The target is a putative redox-active protein (C_GCAxxG_C_C) from bacteria.

Target sequence: MNERIKKAVENYTSGYNCAQSILCAYSSTIGMTESEAYRLAEGFGSGMGGLQETCGAVSGMFTVLSYLNSDGTPGSKKTRGITYKKVRDSAGKFKDLYGSLICREILLNNDGIGCVKKVEDAAKILELFLADSQKDKVSPSEKAVNE

Starting antibody Fv, with heavy (HC) and light (LC) chains each numbered sequentially: VH: DVQLQESGPSLVKPSQTLSLTCSVTGDVKSIDRVSWIRKFPGNRLEYMGYVTIIGRTNYNPSLKSRISITRDTSKNQYYLDLNSVTTEDTATYYCANATLSYWGQGTLVTVSA VL: DIVLTQSPATLSVTPGNSVSLSCRASQSVGRWLHWYQQKSHESPRLLIKYASKLESGIPSRFSGSGSGTDFTLSINSVETEDFGMYFCQQSDSYPFTFGGGTKLEIK

Structure prediction before any mutation:
């Protein structure tokens, strides 16, 4: 288990919510302070403030992918299509494991596995995207989606 | 475990560029970013800035116009350039990991005519 | 920038006695406060992270407490290898900043 995945799991067992667990573990890689990540992610735990909507581990994963891939330039749309594709691809991998992105639906479909396992799996999915980002992109070209 | 080691000149003349290298060995995949920190005579520590493994940087505003931190991931090396130095830049320079839990040995750089 | 003020500047102690070192922040840093030891001719060594979490490999005679603006590093039964400089460092916001240090010396 690599150090970022281990950190994400340790964050959760140390009292971070699912979203904080992910974003804080990846904060050093994407150039955010852990304090900023902790604050930013706080509202997304328990399916966004306890509403049991989008899973906090999923929200954390999407936030890392967004921050990792966006060029941060107001008015620019150069990175949006790639960011959306990576978000959709990561969502697909998470759905393969849990059947849904929605906290209350995951609970209905899965017995006995708490948020720790979801945090670990979201981090494992993120590692696939980090490995691709570090490679000299040999991937097939992807169309930018201008929304 | 990861090891970091600074290298570069120990003497630099005023108005020149101070250039240092941080070489990373051991568990190099555990590095998320490399920070540069300096310690002035009199024991004052200053965080200078960082570069992440994806190339994002953040610099101490006090140095922003003079500092550049770069990397070569193929060599596991990280570089500090500090332009237009004065005698006030005399310090021991360290590189460290993201959590400042692993530090290089430090290299003393003296800026003197 | 967040200013960290350490006191006292120098603390003389006989080995075997216990000491406490203070760090005060100019604004709240929550628990994003860390403690380092630096001996002569060595690099800083992380002792305590997140105000109170002991770093792996650090003797249990070291402990940290506090949150917000007031923090304390405690050394229970000081040993001869503990003499040197101690620094606090905040990671709540950039730029990260360090305190001015406390020199722990033999009495």
């Amino acid at each position: 288990m690599n150090e970022r995945i281990k950190k994400a799991v340790e964050n959760y067992t140390s009292g971070y919510n699912c979203a904080q667990s992910i974003l804080c573990a990846y904060s050093s890689t994407i150039g955010m302070t852990e304090s900023e990540a902790y604050r930013l992610a706080e509202g997304f735990g328990s399916g966004m403030g306890g509403l049991q909507e989008t899973c906090g581990a999923v929200s954390g994963m999407f936030t890392v992918l967004s921050y990792l891939n966006s060029d941060g330039t107001p008015g620019s749309k150069k990175t949006r299509g790639i960011t959306y594709k990576k978000v959709r691809d990561s969502a697909g991998k998470f759905k393969d494991l849990y059947g849904s992105l929605i906290c209350r639906e995951i609970l209905l479909n899965n017995d006995g596995i708490g948020c720790v396992k979801k945090v670990e799996d979201a981090a494992k999915i993120l590692e696939l995207f980090l490995a691709d980002s570090q490679k000299d992109k040999v991937s097939p070209s992807e169309k930018a989606v201008n929304e | 475990d990861v090891q970091l080691q600074e290298s570069g000149p120990s003497l630099v003349k005023p108005s020149q560029t101070l250039s240092l290298t941080c070489s990373v060995t051991g568990d190099v995949k555990s590095i998320d970013r490399v920070s540069w920190i300096r310690k002035f005579p009199g024991n004052r520590l200053e965080y200078m800035g960082y570069v992440t493994i994806i190339g994002r940087t953040n610099y101490n505003p006090s140095l922003k116009s003079r500092i550049s931190i770069t990397r070569d991931t193929s060599k596991n090396q990280y570089y500090l350039d500090l332009n237009s130095v004065t005698t006030e830049d005399t310090a021991t320079y360290y590189c460290a990991n993201a959590t400042l839990s692993y530090w290089g040995q430090g290299t003393l750089v003296t800026v003197s005519a | 920038d967040i200013v960290l003020t350490q006191s006292p500047a120098t603390l003389s102690v006989t080995p075997g006695n216990s000491v406490s070192l203070s760090c005060r922040a100019s604004q709240s840093v929550g628990r994003w406060l860390h403690w380092y030891q630096q001996k002569s001719h060595e690099s800083p060594r992380l002792l305590i992270k997140y105000a109170s979490k002991l770093e792996s490999g650090i003797p249990s005679r070291f402990s940290g407490s506090g949150s917000g603006t007031d923090f304390t590093l405690s050394i229970n039964s000081v040993e001869t290898e503990d003499f040197g400089m101690y620094f606090c460092q905040q990671s709540d916001s950039y730029p990260f900043t360090f305190g001015g240090g406390t020199k722990l010396e033999i009495k």

All structures and outcomes here are computed predictions, with nothing measured in the lab.

## Variant 1

HC I53T with LC Y50Q/D92N makes predicted binding far weaker. In the starting design, HC I53 rests against target T29, LC Y50 hydrogen-bonds to target E34, and LC D92 hydrogen-bonds to target S35 and salt-bridges to target R39. Asparagine cannot keep that salt bridge, but the variant has no reliable pose, so no single swap can be blamed. The start remains the running best.

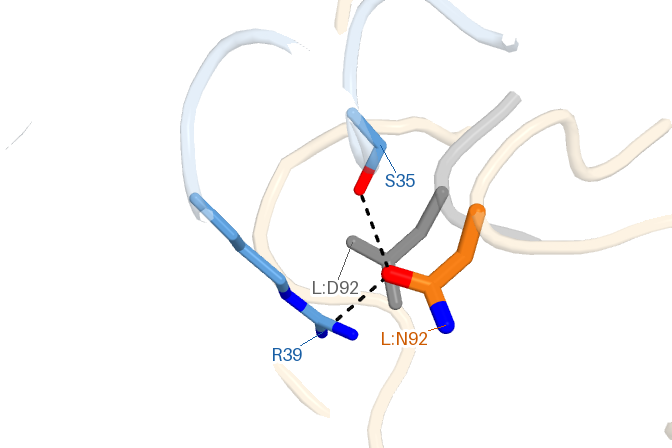
LC D92N beside target S35 and R39, with the old side chain gray, the new one orange and target residues blue. Only one of the repeated predictions is pictured each time, with dashes for its possible hydrogen bonds; the text follows the consensus of the predictions, so the two can differ.

## Variant 2

Within the binder, HC T52S/I53T with LC W32Y sharply decreases modelled affinity. HC T52 and I53 originally meet target T29, while LC W32 lies across target E34, S35 and Y38, hydrogen-bonding to S35. Each swap shrinks a contacting side chain, so lost packing is plausible, though the new geometry is uncertain. None is kept.

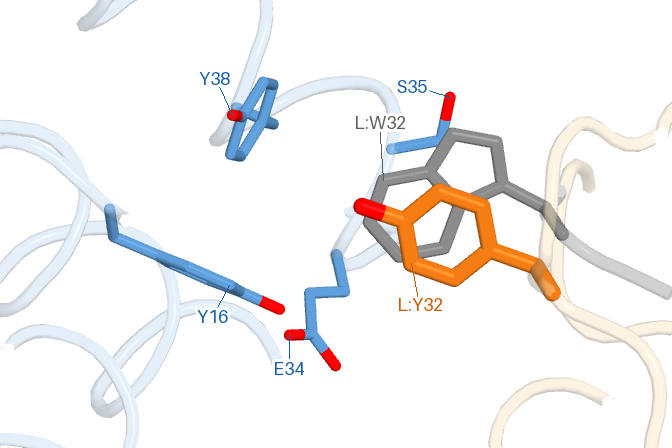
LC W32Y with target Y16, E34, S35 and Y38.

## Variant 3

Should HC D32E/I54F be made, recognition of the target is expected to deteriorate badly. HC D32 salt-bridges to target R4 and hydrogen-bonds to target T29, and HC I54 touches target L68. The swaps preserve charge and hydrophobicity but add length or bulk, which may spoil the fit; no dependable pose confirms this. Both are dropped.

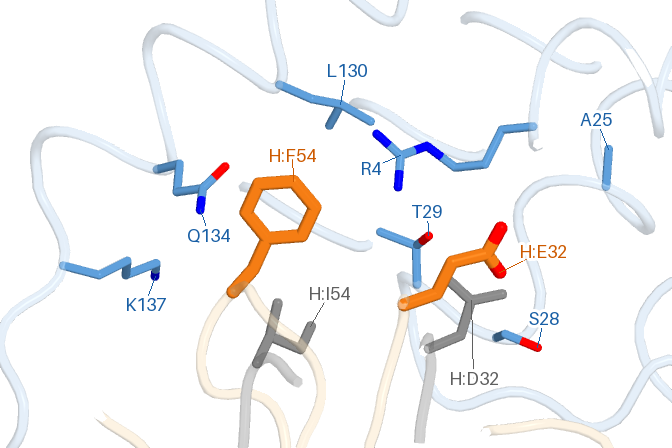
HC D32E/I54F with target residues including R4, S28, T29 and L130.

## Variant 4

For HC K29S/R56F, the computed call is binding much weakened relative to the running best. HC K29 only grazes target R4, whereas HC R56 hydrogen-bonds to the target backbone at I30, Y67, L68 and S70. Phenylalanine cannot make those bonds, a possible cause, although the variant cannot be placed with confidence. The starting design stands.

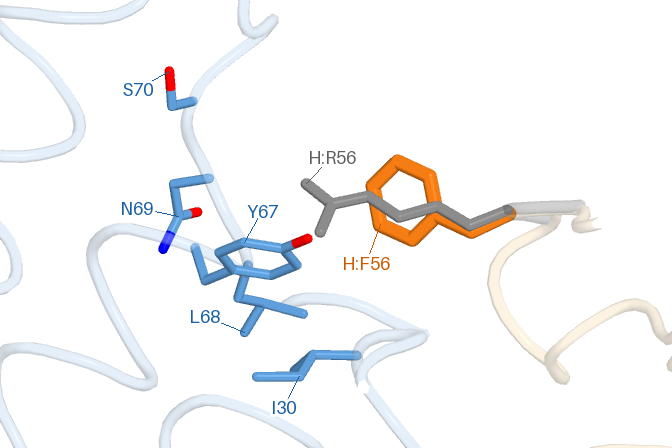
HC R56F laid onto the earlier design's pose, near target I30, Y67, L68 and S70.

## Variant 5

HC D32T with LC Y50R appears strongly detrimental to predicted binding. Threonine removes the charge facing target R4 and branches close to the backbone. Arginine might in principle pair with target E34, but it gives up the ring that packed there. With no trustworthy pose, the cause stays open, and neither swap is kept.

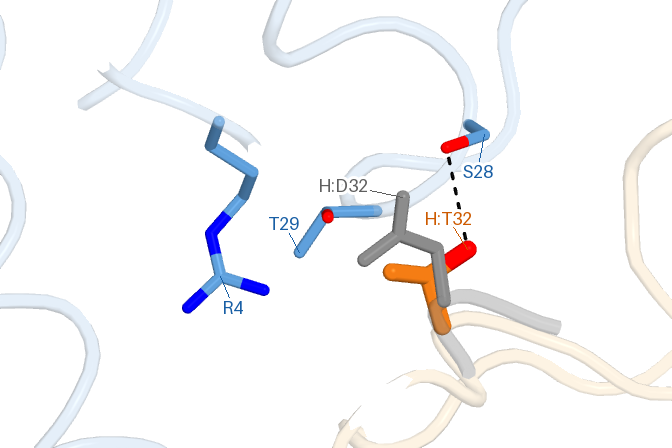
HC D32T with target R4, S28 and T29.

## Variant 6

HC R33Q/Y59R makes predicted binding stronger. HC R33 only brushes target S28 and M32; the shorter, neutral glutamine settles against target S28 and hydrogen-bonds to its backbone. Next door, HC D32 gains hydrogen bonds to target S28 and the T29 backbone, though HC R56 loses its bond to the target L68 backbone.

HC position 59 makes no steady contact before or after, so the contacts point toward the glutamine, but the swaps are not tested apart. Both enter the running best.

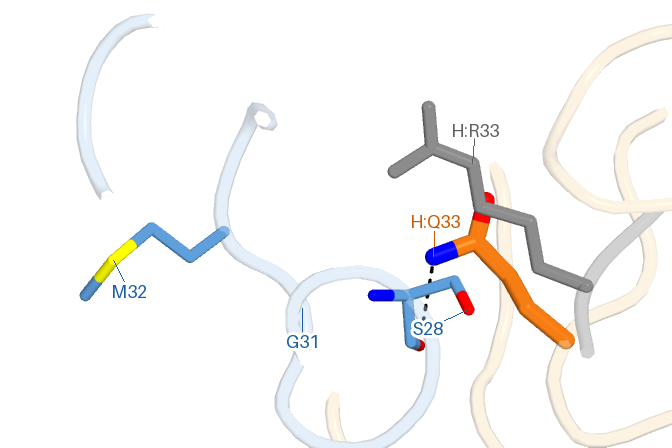
HC R33Q with target S28, G31 and M32.

## Variant 7

The combination of HC D32G and LC W32F decreases the binder's modelled affinity. Glycine gives up the salt bridge to target R4 and the hydrogen bonds to target S28 and T29. Phenylalanine still covers target E34 and S35 but loses target Y38 and, lacking the indole NH, the S35 hydrogen bond. The binder shifts, and a new hydrogen bond from LC K53 to target S14 apparently cannot compensate. Variant 6 remains the running best.

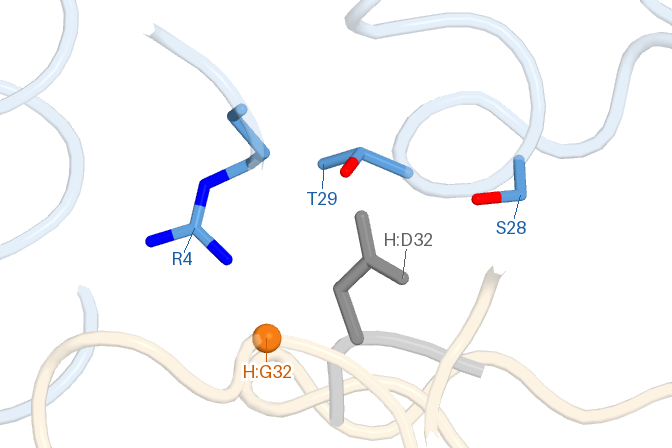
HC D32G with target R4, S28 and T29.

## Variant 8

With HC D32Q/Y50F/R56G, recognition is predicted to deteriorate severely. These swaps remove the charge paired with target R4, the hydroxyl bonded to the target G31 backbone, and the arginine engaging target I30 and Y67. No convincing pose emerges, and the individual effects cannot be separated. The variant is set aside.

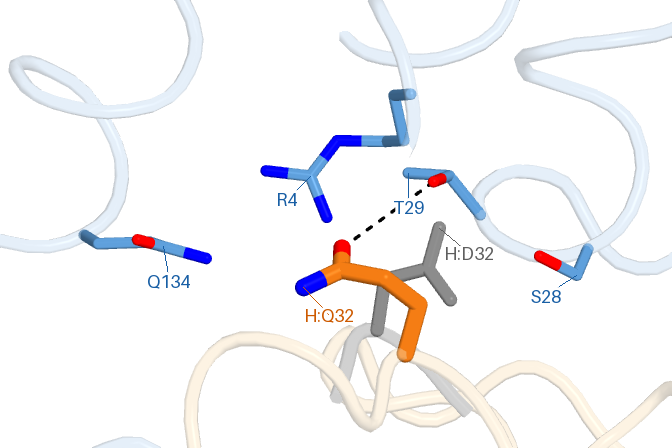
HC D32Q with target R4, S28, T29 and Q134.

## Variant 9

For HC Y50F with LC Y94N, computed binding is improved relative to the running best. HC F50 still lies against target G31 without the hydrogen bond, so the hydroxyl looks dispensable. LC N94 hardly reaches target T33, where the tyrosine had packed, while HC I53 gains contact with target L130. The edited sites mostly lose contacts, which leaves the improvement poorly explained. Both swaps carry forward.

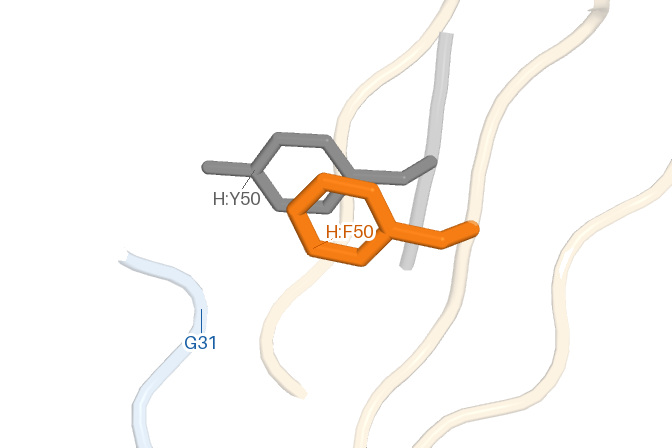
HC Y50F beside target G31.

## Variant 10

HC I54F/R56F/R59Y appears detrimental to modelled binding. HC F54 extends the contact with target L68 to T29, L130, S133 and Q134, but HC I53 loses target L130 and Q134, perhaps displaced by the ring. HC F56 lies against target I30, Y67 and L68 without the arginine's bond to the I30 backbone, and HC Y59 loses a slight contact with target E147. Broader aromatic contact is evidently not enough, and variant 9 stays the running best.

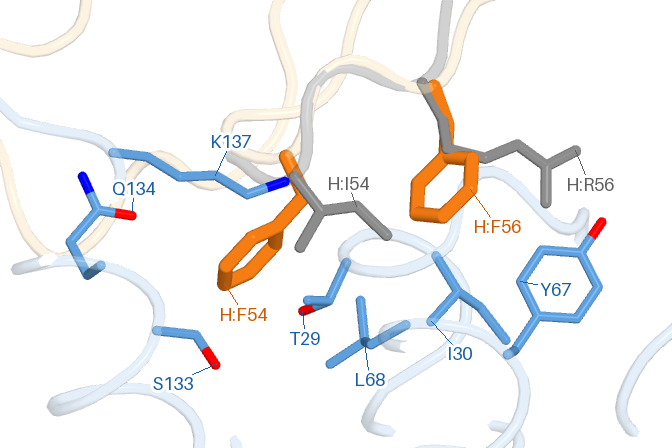
HC I54F/R56F with target residues including T29, I30, Y67, L68 and Q134.

## Variant 11

HC I31R/I53Q with LC K53Q makes predicted binding far weaker. HC I53 sits against target T29, L130 and Q134, where polar glutamine may fit poorly. HC I31 skims target R4, so arginine there could be repelled, and LC K53 only grazes target E10 and S14. Without a reliable pose these ideas remain guesses. All three swaps are dropped.

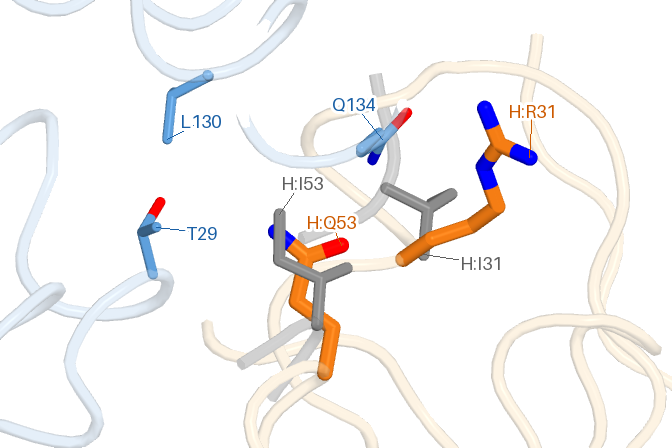
HC I31R/I53Q with target T29, L130 and Q134.

## Variant 12

Within the binder, HC D32N/N58Y with LC Y50H increases modelled affinity. HC N32 trades the salt bridge to target R4 for a hydrogen bond, still bonds to target S28, and touches target T29 without bonding to it. This suggests that size and hydrogen bonding matter more here than charge. HC Y58 reaches V145 and N146 in the target's C-terminal tail, where asparagine only brushed E147.

HC R56 also gains target V145, and HC I54 gains target T29. Against that, LC H50 loses the hydrogen bonds to target K7 and E34, HC I53 leaves target L130 and Q134, and HC D27 nears the like-charged target E3. The three swaps join the running best and share the credit.

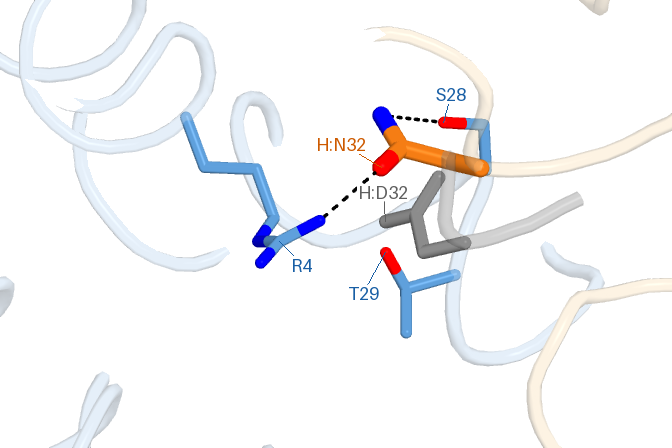
HC D32N with target R4, S28 and T29.

## Variant 13

Should HC Q33L/F50H and LC D92P be made, recognition is expected to deteriorate sharply. Leucine cannot keep the side-chain bond to the target S28 backbone, and histidine is more polar than the ring covering target G31 and V145. Proline removes the carboxylate serving target S35 and R39 and may distort its loop. The pose is too uncertain to choose among these causes, and variant 12 stands.

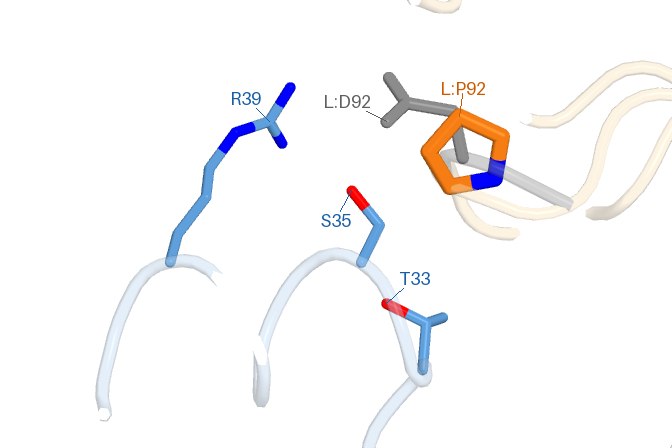
LC D92P laid onto the earlier design's pose, near target T33, S35 and R39.

## Variant 14

For HC N32P/I54L, the computed call is binding greatly weakened relative to the running best. Proline still touches target S28 and T29 but loses the hydrogen bonds to target R4 and S28. Leucine keeps target L68 while losing T29 and I30. HC Q33 and T52 also lose their bonds to the target backbone at S28 and T29, suggesting that the disturbance spreads to neighbours. Neither swap is kept.

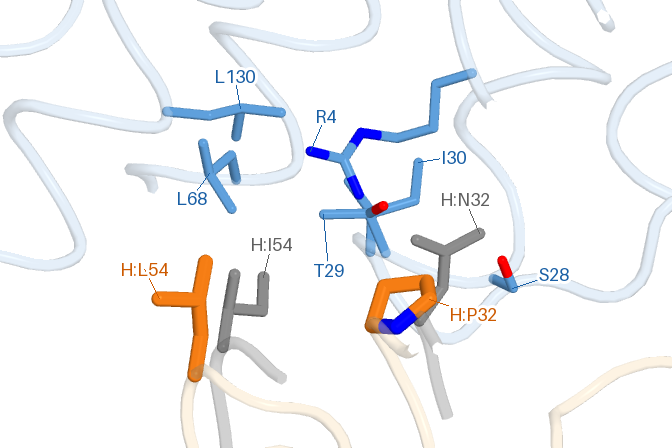
HC N32P/I54L with target residues including R4, S28, T29, I30 and L68.

## Variant 15

HC T52P with LC D92S appears highly detrimental to predicted binding. HC T52 hydrogen-bonds to the target T29 backbone, and proline offers neither a hydroxyl nor a backbone NH. Serine cannot replace the LC D92 salt bridge to target R39. Either loss could matter, but no credible pose shows which, and both swaps are dropped.

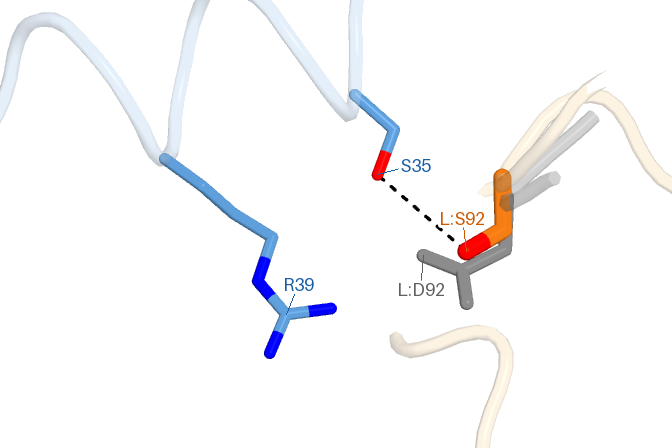
LC D92S with target S35 and R39.

## The final design

The overall best is variant 12, which carries HC D32N/R33Q/Y50F/N58Y/Y59R and LC Y50H/Y94N. It is predicted to bind far better than the start, with a confidently modelled interface.

Final sequence: VH: DVQLQESGPSLVKPSQTLSLTCSVTGDVKSINQVSWIRKFPGNRLEYMGFVTIIGRTYRNPSLKSRISITRDTSKNQYYLDLNSVTTEDTATYYCANATLSYWGQGTLVTVSA VL: DIVLTQSPATLSVTPGNSVSLSCRASQSVGRWLHWYQQKSHESPRLLIKHASKLESGIPSRFSGSGSGTDFTLSINSVETEDFGMYFCQQSDSNPFTFGGGTKLEIK

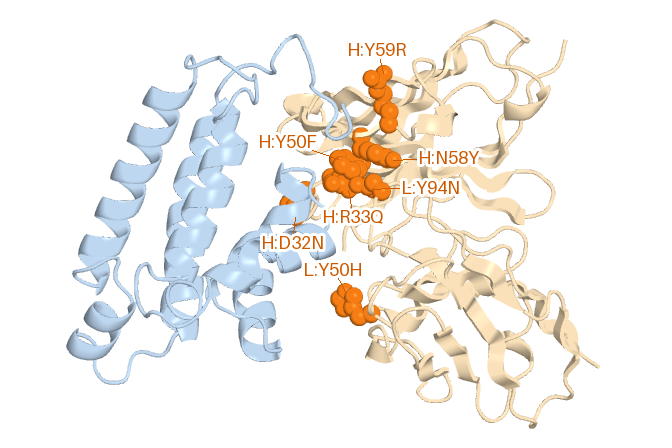
The whole final complex, with the target pale blue, the binder pale orange and side chains that differ from the start as orange spheres.

## What the target wants

Around target R4, S28 and T29, the predictions favor polar side chains that hydrogen-bond: asparagine or aspartate at HC 32, glutamine at HC 33 and threonine at HC 52. Beside these they favor isoleucines at HC 53 and 54 over the target's T29, I30 and L68 patch, and arginine at HC 56 along target I30 and Y67.

The target's tail appears to suit aromatic rings, with HC F50 spanning target G31 and V145 and HC Y58 covering target V145 and N146, while HC R59 salt-bridges to target E147. On the light chain, the predictions favor keeping LC W32 across target E34, S35 and Y38, and the acidic LC D92 facing target R39.

They argue against glycine, proline, threonine or longer side chains at HC 32, proline at HC 52, polar residues at HC 53, and replacing HC I54, HC R56, LC W32 or LC D92. Every variant combines swaps, so each of these preferences is an inference.